The target is a bacterial DUF4326 domain-containing protein. Its binding site is mostly loops, where aromatic and other nonpolar side chains mix with charged ones.

Target sequence: MTTSVKNLKFADYEIYIGRPSIFGNPYRSGSRDENCDHYEEYFQSRIQNDSGFKRQVLTLKDKRLGCFCKPERCHGDTIVAYPEGEKSFE

Starting antibody Fv: VH: EVHLVESGGGLVQPGRSLRLSCAASGFTLSDETMHWVRQAPGKGLEWVSDILKPDDSKGYADSVKGRFTVSRDNAKNSLYLQMNSLRGEDTAIYYCAKAYFNDFTDPHSYLDVWGQGTTVTVSS VL: DIQMTQSPILLSASVGDRVTITCRASQSYRVEVNWYQQRTNGSPRLLIYAANKLHSGVPSRFSGSGSGTDFTLTINSLQPDDEADYYCQQKDGDDPFTFGAGTRLEIK

This is the structural model for those sequences.
């Protein structure tokens, strides 16, 4: 199983990751790329500094995550890249 | 006893400014996502603005973007709407409202607590 | 960019009637609608969320149904206090709200 992002308009999903959930992208004033770039920095900081958030993000492993964005770039792309062991050696 | 009470409405001339207040009781306003919704005379409900927990990310309807600013003061447990460059079409009753959202399972959110509203009239 | 179309705009009915108000979304997707009541000179209040779930304290004569593009609010055994405007509402994307234009329910 892998963690994946689904557009909830068109596909089944298990966990919602859009606003106003804890997994939502708080950046909404710029372009899609700008907002997703800001989310990457925000996410890394939050993973390091908020153990509650980290625990919640780890529960997303192997789940279908619902957003409104796909197939376009999405903050969910940052989340799916994180699951323990995929990108991080700490 | 959860309550929201709006104030600060009145009669203003076009181009002027007005600041609306919304005082919360029975809950901590900074823990919640808050909204402004307005209703022009004889018309339906129109979403205006929100401010999200915990990061205070702010959103605005296109009709008010650049003119209105939402904010909150945690010490006063209050929400504000600063309305600049007012136009006739801004004439409405303005409601503040508290959202409810289940963080894990459901994209649905709804406005479960509403204030009584405060009336803004923009005319010469 | 979703549009919510409510019908009818005006509905006249008698105490004890069963009435139905509809709301149609311009696109089909899995996010479902909420329903609000607003009595004359009153604030809106939530009746139904997630298409068919009754909000706490709302009488069971109110019910909601529908999915996809078509949603319905039903009031069984109409009471005098049900005279009000009714609004459907849903999220347009992950930003908060699109309201229908409303339905006015008048009691004869």
């Amino acid at each position: 199983m892998t963690t994946s992002v689904k557009n909830l308009k068109f596909a089944d999903y298990e966990i919602y990751i859009g606003r106003p959930s804890i997994f939502g992208n708080p950046y909404r004033s710029g372009s899609r790329d700008e907002n997703c770039d800001h989310y990457e920095e925000y996410f890394q900081s939050r993973i390091q500094n908020d153990s509650g958030f980290k625990r919640q993000v780890l529960t997303l492993k192997d789940k279908r995550l619902g957003c409104f964005c796909k197939p376009e770039r999405c903050h969910g792309d940052t989340i799916v890249a994180y699951p323990e062991g995929e990108k991080s050696f700490e | 006893e959860v309550h929201l009470v709006e104030s600060g409405g009145g009669l203003v001339q076009p181009g002027r400014s007005l600041r609306l207040s919304c005082a919360a009781s029975g809950f901590t306003l900074s823990d919640e996502t808050m909204h402004w919704v307005r209703q022009a005379p004889g018309k339906g409900l129109e979403w205006v603005s929100d401010i999200l927990k915990p990061d205070d990310s702010k959103g605005y309807a296109d009709s008010v973007k650049g003119r209105f600013t939402v904010s909150r003061d945690n010490a006063k447990n209050s929400l504000y709407l600063q309305m600049n460059s007012l136009r006739g079409e801004d004439t409405a009753i303005y409601y503040c409202a508290k959202a409810y959202f289940n963080d894990f399972t459901d994209p649905h959110s709804y406005l479960d607590v509403w204030g009584q509203g405060t009336t803004v009239t923009v005319s010469s | 960019d979703i549009q919510m179309t409510q019908s009818p705009i005006l509905l006249s009915a008698s105490v004890g009637d069963r009435v139905t108000i509809t709301c149609r979304a311009s696109q089909s997707y899995r996010v479902e609608v909420n329903w609000y009541q607003q009595r004359t000179n009153g604030s809106p209040r939530l009746l139904i969320y997630a298409a068919n779930k009754l909000h706490s304290g709302v009488p069971s004569r109110f019910s909601g149904s529908g999915s996809g593009t078509d949603f319905t609010l039903t009031i069984n055994s109409l009471q005098p206090d049900d005279e009000a405007d009714y609004y459907c509402q849903q999220k347009d994307g992950d930003d908060p709200f699109t309201f229908g234009a409303g339905t006015r329910l008048e009691i004869k």

Every structure here is modelled, and every effect on binding is computed rather than measured. Antibody positions carry HC or LC for the heavy or light chain and are numbered sequentially along each. Unprefixed residues are the target's. The baseline is the best design so far.

Trial 1 combines HC F101I/D103S with LC D95S. HC Phe101 rests against Tyr16, Pro20 and Ser21, HC Asp103 grazes Ser21 and Ile22, and LC Asp95 forms salt bridges with Arg19 and Arg28. The variant is predicted to bind worse. It has no reliable pose, but losing an aromatic ring and a complementary charge could explain the result.

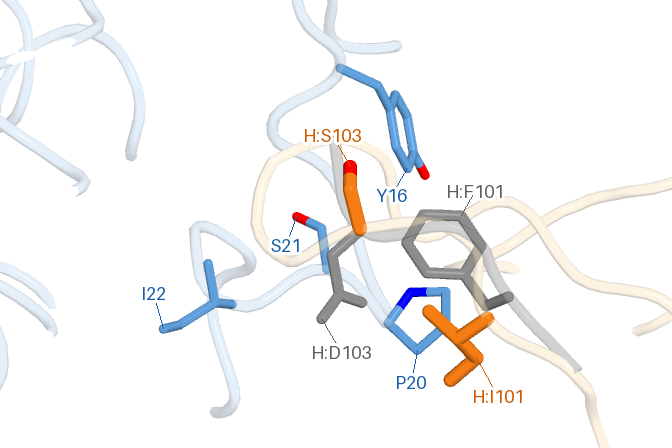
HC F101I/D103S overlaid on the baseline pose near Tyr16, Pro20, Ser21 and Ile22, with old side chains gray, new ones orange and target residues blue. Each close-up shows one of several predicted models, with close polar atoms joined by dashes; a bond that most other predictions lack is treated as absent in the text.

Trial 2 is HC P54H/D103Q/P107Q. HC Pro54 has no stable contact, HC Asp103 skims Ser21 and Ile22, and HC Pro107 lies against Tyr13 and Tyr16. These changes are expected to enhance affinity and enter the baseline. HC His54 now meets Ser21 and Ile22, while HC Gln103 contacts Ser21 and Phe23 and hydrogen-bonds to the Ile22 backbone. HC Gln107 hydrogen-bonds to Tyr13. Fuller coverage of the loop around Ile22 probably helps.

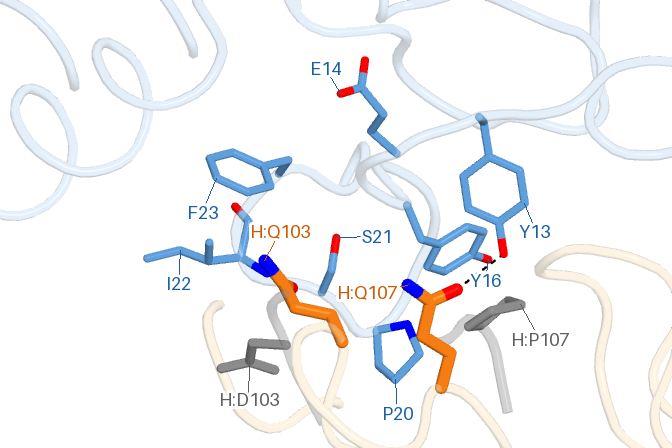
HC D103Q/P107Q with Tyr13, Tyr16 and Pro20 through Phe23.

Trial 3 makes HC D50E/H54R/D55N and LC Y29I. In order, the old residues pair with Arg28, cover Ser21 and Ile22, touch Pro26 and lean on Lys9. Predicted binding is worse. HC Glu50 keeps the salt bridge, but HC Arg54 disengages and LC Ile29 hardly reaches Lys9, suggesting that lost packing is the cost.

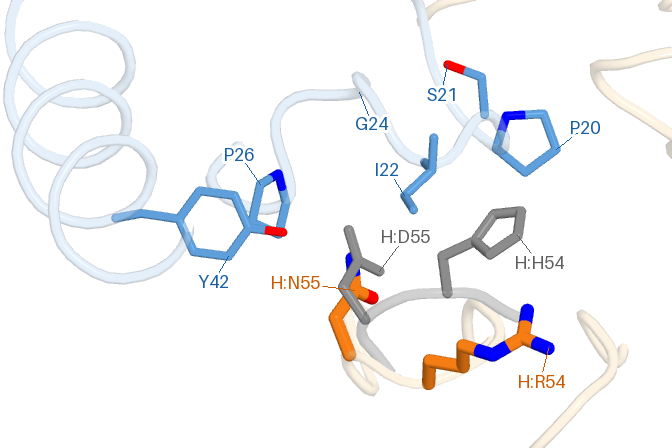
HC H54R/D55N near Ser21, Ile22, Pro26 and Tyr42.

In trial 4, HC L52D/F101P replaces the leucine against Arg19, Pro20 and Arg28 and the phenylalanine against Tyr16, Pro20 and Ser21. This is expected to reduce affinity sharply. No dependable pose emerges, though stripping two hydrophobic side chains from around Pro20 is a plausible cause.

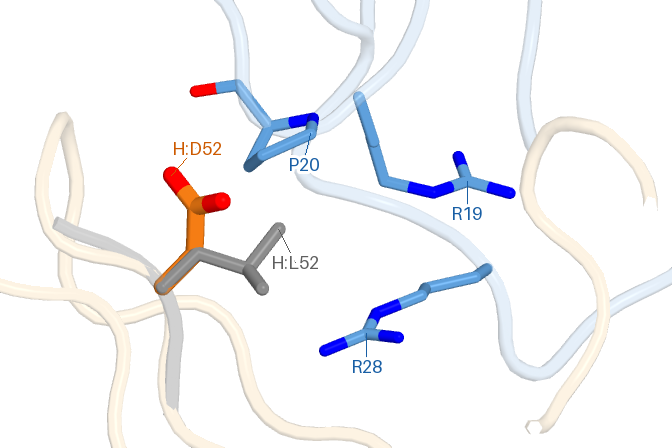
HC L52D overlaid on the baseline pose beside Arg19, Pro20 and Arg28.

Trial 5 joins HC K58T/Q103S to LC R30G/K91L. HC Lys58 brushes Arg28, and HC Gln103 holds Ser21 through Phe23. LC Arg30 pairs with Asp12 and hydrogen-bonds to the Leu8 and Ala11 backbones, while LC Lys91 bonds to the Arg19 backbone. The variant is predicted to bind much worse. Its placement is uncertain, but neither new LC side chain could supply those polar bonds.

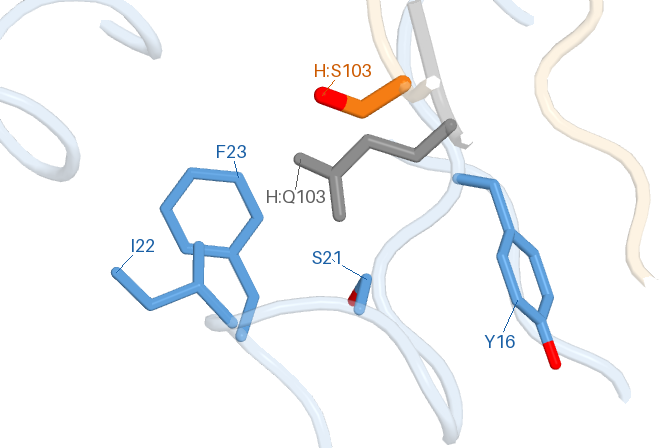
HC Q103S near Tyr16, Ser21, Ile22 and Phe23.

Trial 6 is HC Q103S/F104L/Q107P/S109T. HC Gln103 holds Ser21 through Phe23, HC Phe104 grazes Phe23 and Gln56, HC Gln107 bonds to Tyr13, and HC Ser109 has no lasting partner. The set is expected to enhance affinity greatly and becomes the baseline. HC Leu104 nestles against Ile15 and Phe23 and forms a backbone-to-backbone hydrogen bond with Tyr16, while the restored HC Pro107 meets Tyr13 and Tyr16. HC Ser103 and HC Thr109 make no consistent contact, so better seating on this nonpolar patch is the likely gain.

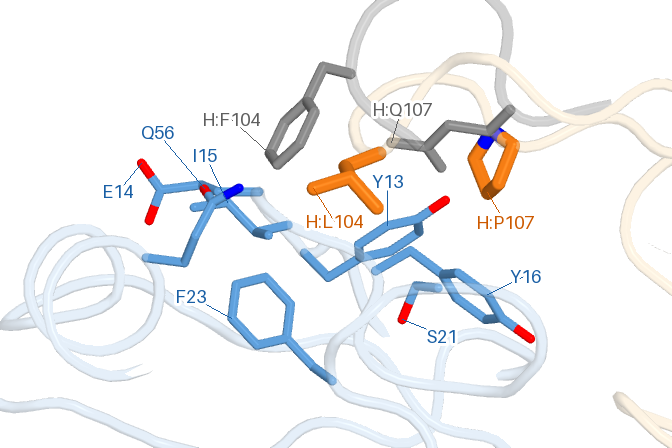
HC F104L/Q107P among Tyr13, Ile15, Tyr16 and Phe23.

Trial 7 pairs HC S57D with LC K91R. HC Ser57 hydrogen-bonds to Arg28 and the Pro26 backbone, whereas LC Lys91 has no firm contact in this baseline. The pair is expected to reduce affinity. HC Asp57 gains salt bridges to Arg19 and Arg28, but HC Leu52 loses Arg28 and HC His54 loses Ser21 and Ile22. The added charge pairing may not repay the lost packing.

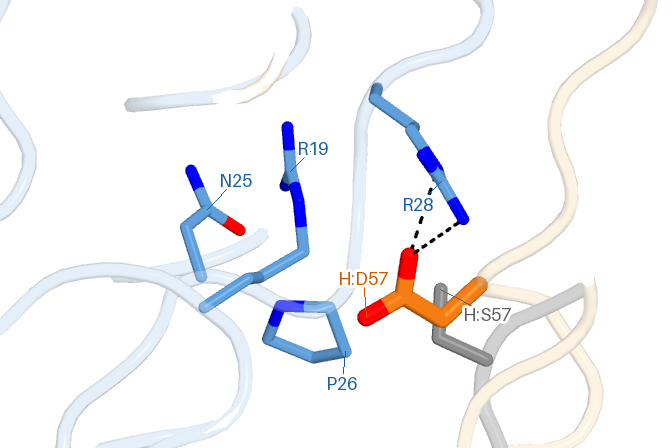
HC S57D beside Arg19, Pro26 and Arg28.

Trial 8, HC D55K/F101Y, changes the aspartate on Pro26 and the ring on Tyr16, Pro20 and Ser21. It is predicted to bind worse. HC Tyr101 keeps those partners and HC Lys55 adds Tyr27 and Tyr42, although HC His54 loses Ser21. The contacts offer no clear explanation.

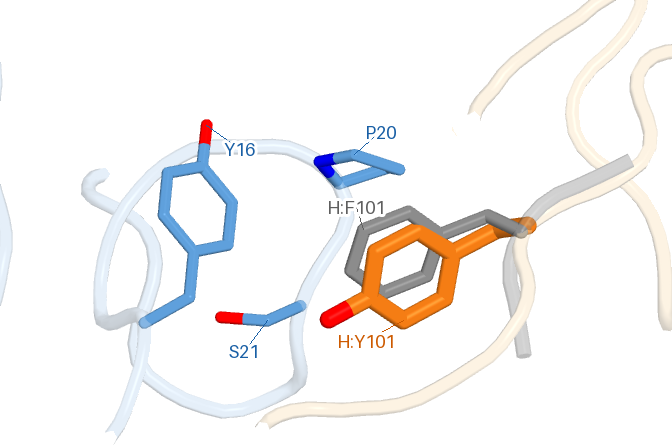
HC F101Y with Tyr16, Pro20 and Ser21.

Trial 9 makes HC K58Q and LC Y29E. HC Lys58 grazes Arg28, and LC Tyr29 lies against Lys9 and Phe68. Predicted affinity is essentially unchanged, so the baseline stays. HC Gln58 still grazes Arg28 and LC Glu29 only brushes Lys9, suggesting that the tyrosine's packing is dispensable.

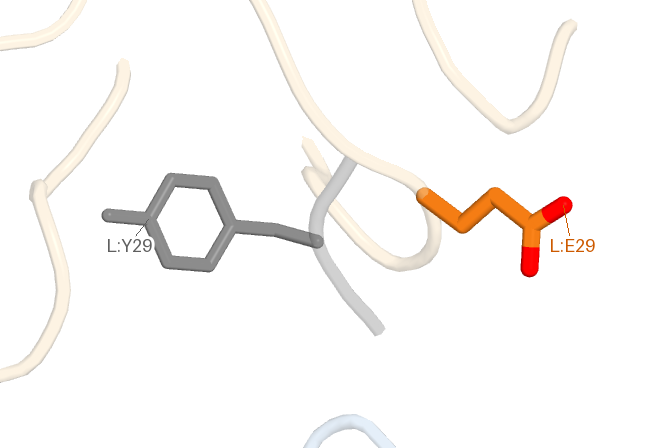
LC Y29E, with the baseline antibody overlaid on the variant's pose.

Trial 10 is HC S57N/G59S/L104I. HC Ser57 bonds to Pro26 and Arg28, HC Gly59 skims Arg28, and HC Leu104 engages Ile15, Tyr16 and Phe23. A large reduction in affinity is expected. HC Asn57 loses the Arg28 hydrogen bonds, and HC Ile104, branched nearer its backbone, loses Phe23. Either loss could be responsible.

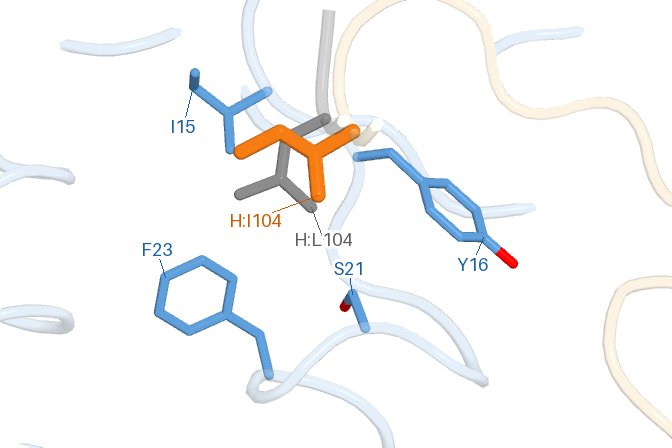
HC L104I near Ile15, Tyr16 and Phe23.

Trial 11 combines HC T33D/L104F with LC R30Y/P96R. HC Thr33 and LC Pro96 lightly touch Pro20 and Arg28, respectively. HC Leu104 sits on Ile15 and Phe23, and LC Arg30 bonds to Leu8, Ala11 and Asp12. Predicted binding is far worse. HC Phe104 preserves the leucine's contacts, but LC Tyr30 merely grazes Lys9, making the lost arginine network a likely contributor.

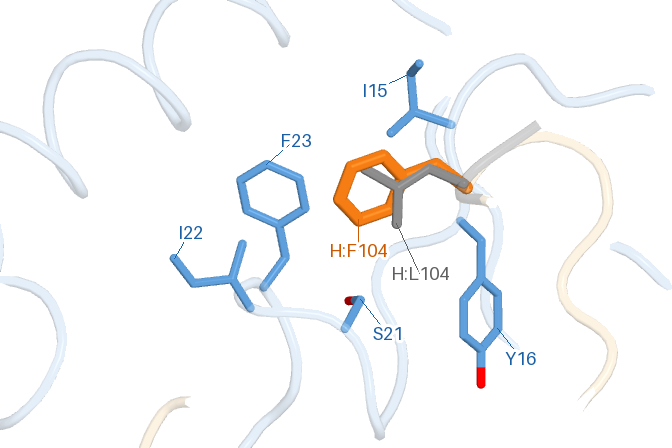
HC L104F with Ile15, Tyr16, Ser21 and Phe23.

In trial 12, HC D50N/L52W/L104I alters the aspartate paired with Arg28, the leucine on Arg19, Pro20 and Arg28, and the leucine on Ile15 and Phe23. This is expected to reduce affinity substantially. HC Trp52 spreads to Gly24 and Pro26 but leaves Arg28, HC Asn50 offers Arg28 only a neutral hydrogen bond, and HC Ile104 again misses Phe23. The extra bulk apparently cannot compensate.

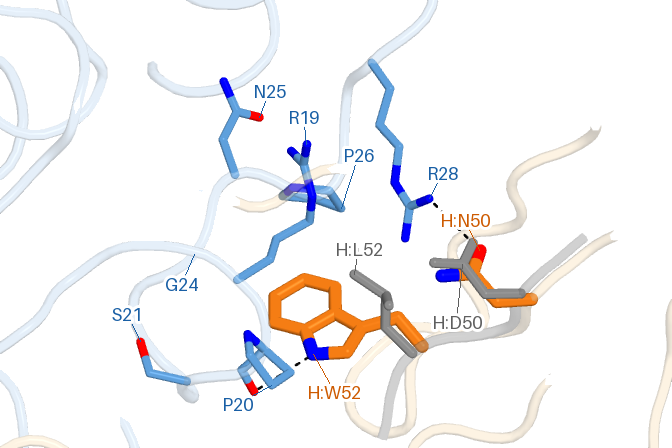
HC D50N/L52W near Arg19, Pro20, Gly24, Pro26 and Arg28.

Trial 13 makes HC G59W and LC Y29W/R30Y. HC Gly59 brushes Arg28, LC Tyr29 contacts Lys9 and Phe68, and LC Arg30 holds Leu8, Ala11 and Asp12. The variant is predicted to bind much worse. HC Trp59 reaches Arg28 and Ser29 while HC Ser57 loses its hydrogen bonds, and LC Tyr30 substitutes packing against Leu8, Lys9 and Phe68 for polar bonds. Aromatic surface seems a poor trade here.

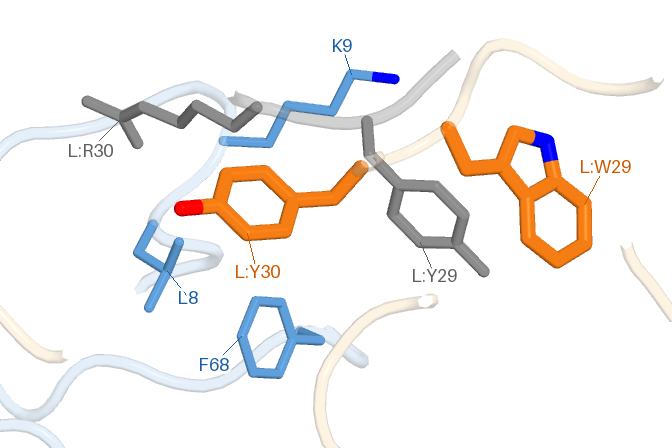
LC Y29W/R30Y near Lys9, Leu8 and Phe68, with the baseline antibody overlaid on the variant's pose.

Trial 14 is HC K58T/N102L. The lysine scarcely reaches Arg28, and the asparagine has no stable target partner. The result is predicted to bind better and becomes the baseline. HC Thr58 hydrogen-bonds to Arg28 through its own backbone, and LC Asp94 gains a bond to Tyr16, while HC Leu102 remains unengaged. The benefit may therefore come from loop positioning.

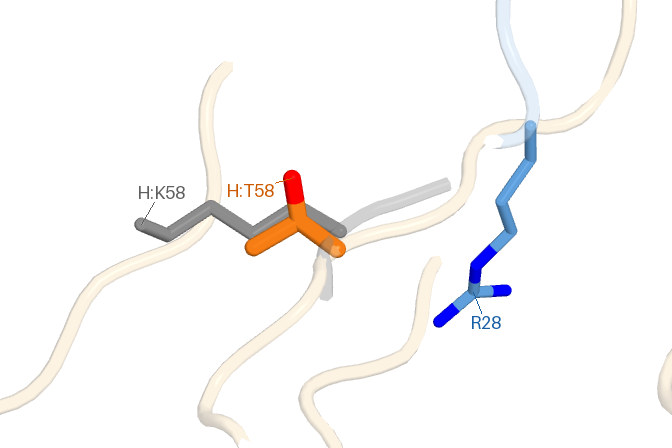
HC K58T beside Arg28.

Trial 15, HC D50S/G59I, replaces Arg28's salt-bridge partner and the glycine that skims it. Expected affinity falls steeply. HC Ile59 presses against Arg28, but HC Ser50 loses contact and HC Ser57 loses its backbone bond to that arginine. Packing probably cannot replace these polar interactions.

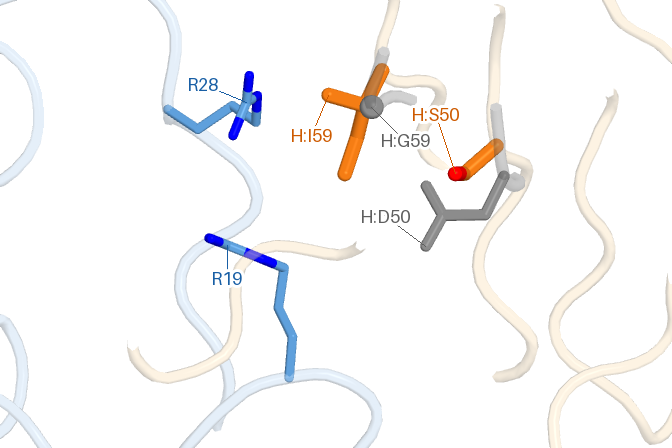
HC D50S/G59I near Arg19 and Arg28.

Trial 16 combines HC D50T/G59Y/P107K with LC Y29F. HC Asp50 pairs with Arg28, HC Gly59 grazes it, HC Pro107 meets Tyr13 and Tyr16, and LC Tyr29 touches Lys9 and Phe68. Binding is predicted to be far worse. Without a trustworthy pose the cause is uncertain, though removing the acid and adding bulk beside Arg28 echoes trial 15.

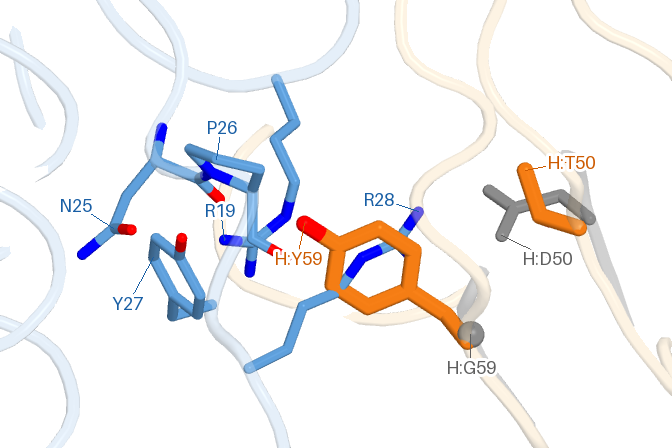
HC D50T/G59Y overlaid on the baseline pose near Arg19, Pro26 and Arg28.

The best design comes from trial 14. It carries HC P54H/K58T/N102L/D103S/F104L/S109T with an unchanged LC, has a confidently modelled interface, and is predicted to bind far better than the start.

Final sequence: VH: EVHLVESGGGLVQPGRSLRLSCAASGFTLSDETMHWVRQAPGKGLEWVSDILKHDDSTGYADSVKGRFTVSRDNAKNSLYLQMNSLRGEDTAIYYCAKAYFLSLTDPHTYLDVWGQGTTVTVSS VL: DIQMTQSPILLSASVGDRVTITCRASQSYRVEVNWYQQRTNGSPRLLIYAANKLHSGVPSRFSGSGSGTDFTLTINSLQPDDEADYYCQQKDGDDPFTFGAGTRLEIK

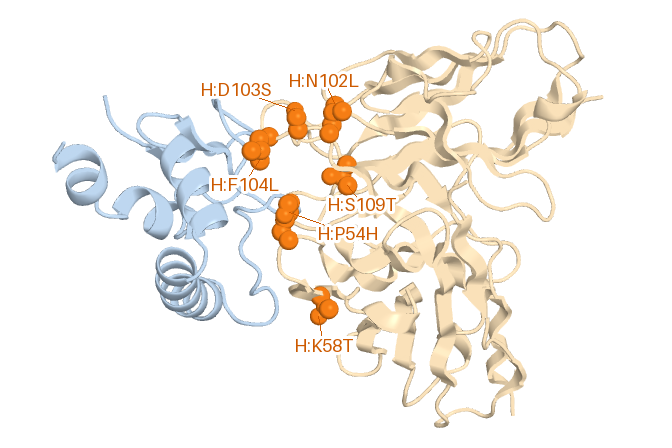
The final complex, with the target pale blue, the antibody pale orange and side chains that differ from the start as orange spheres.

The predictions favor hydrophobic side chains on the target's nonpolar patch: HC Leu52 and HC Phe101 around Pro20, HC Leu104 on Ile15 and Phe23, and HC Pro107 on Tyr13 and Tyr16, with HC His54 covering Ser21 and Ile22 nearby. They also favor polar partners for its charges: HC Asp50, HC Ser57 and the HC Thr58 backbone for Arg28, LC Asp94 and LC Asp95 for Arg19, and LC Arg30 for Asp12 and the neighboring backbone.

The predictions disfavor variants that neutralize HC Asp50, enlarge HC Gly59, replace HC Ser57 or LC Arg30, or put isoleucine at HC 104. Because every trial bundles changes, these preferences for individual positions remain inferences.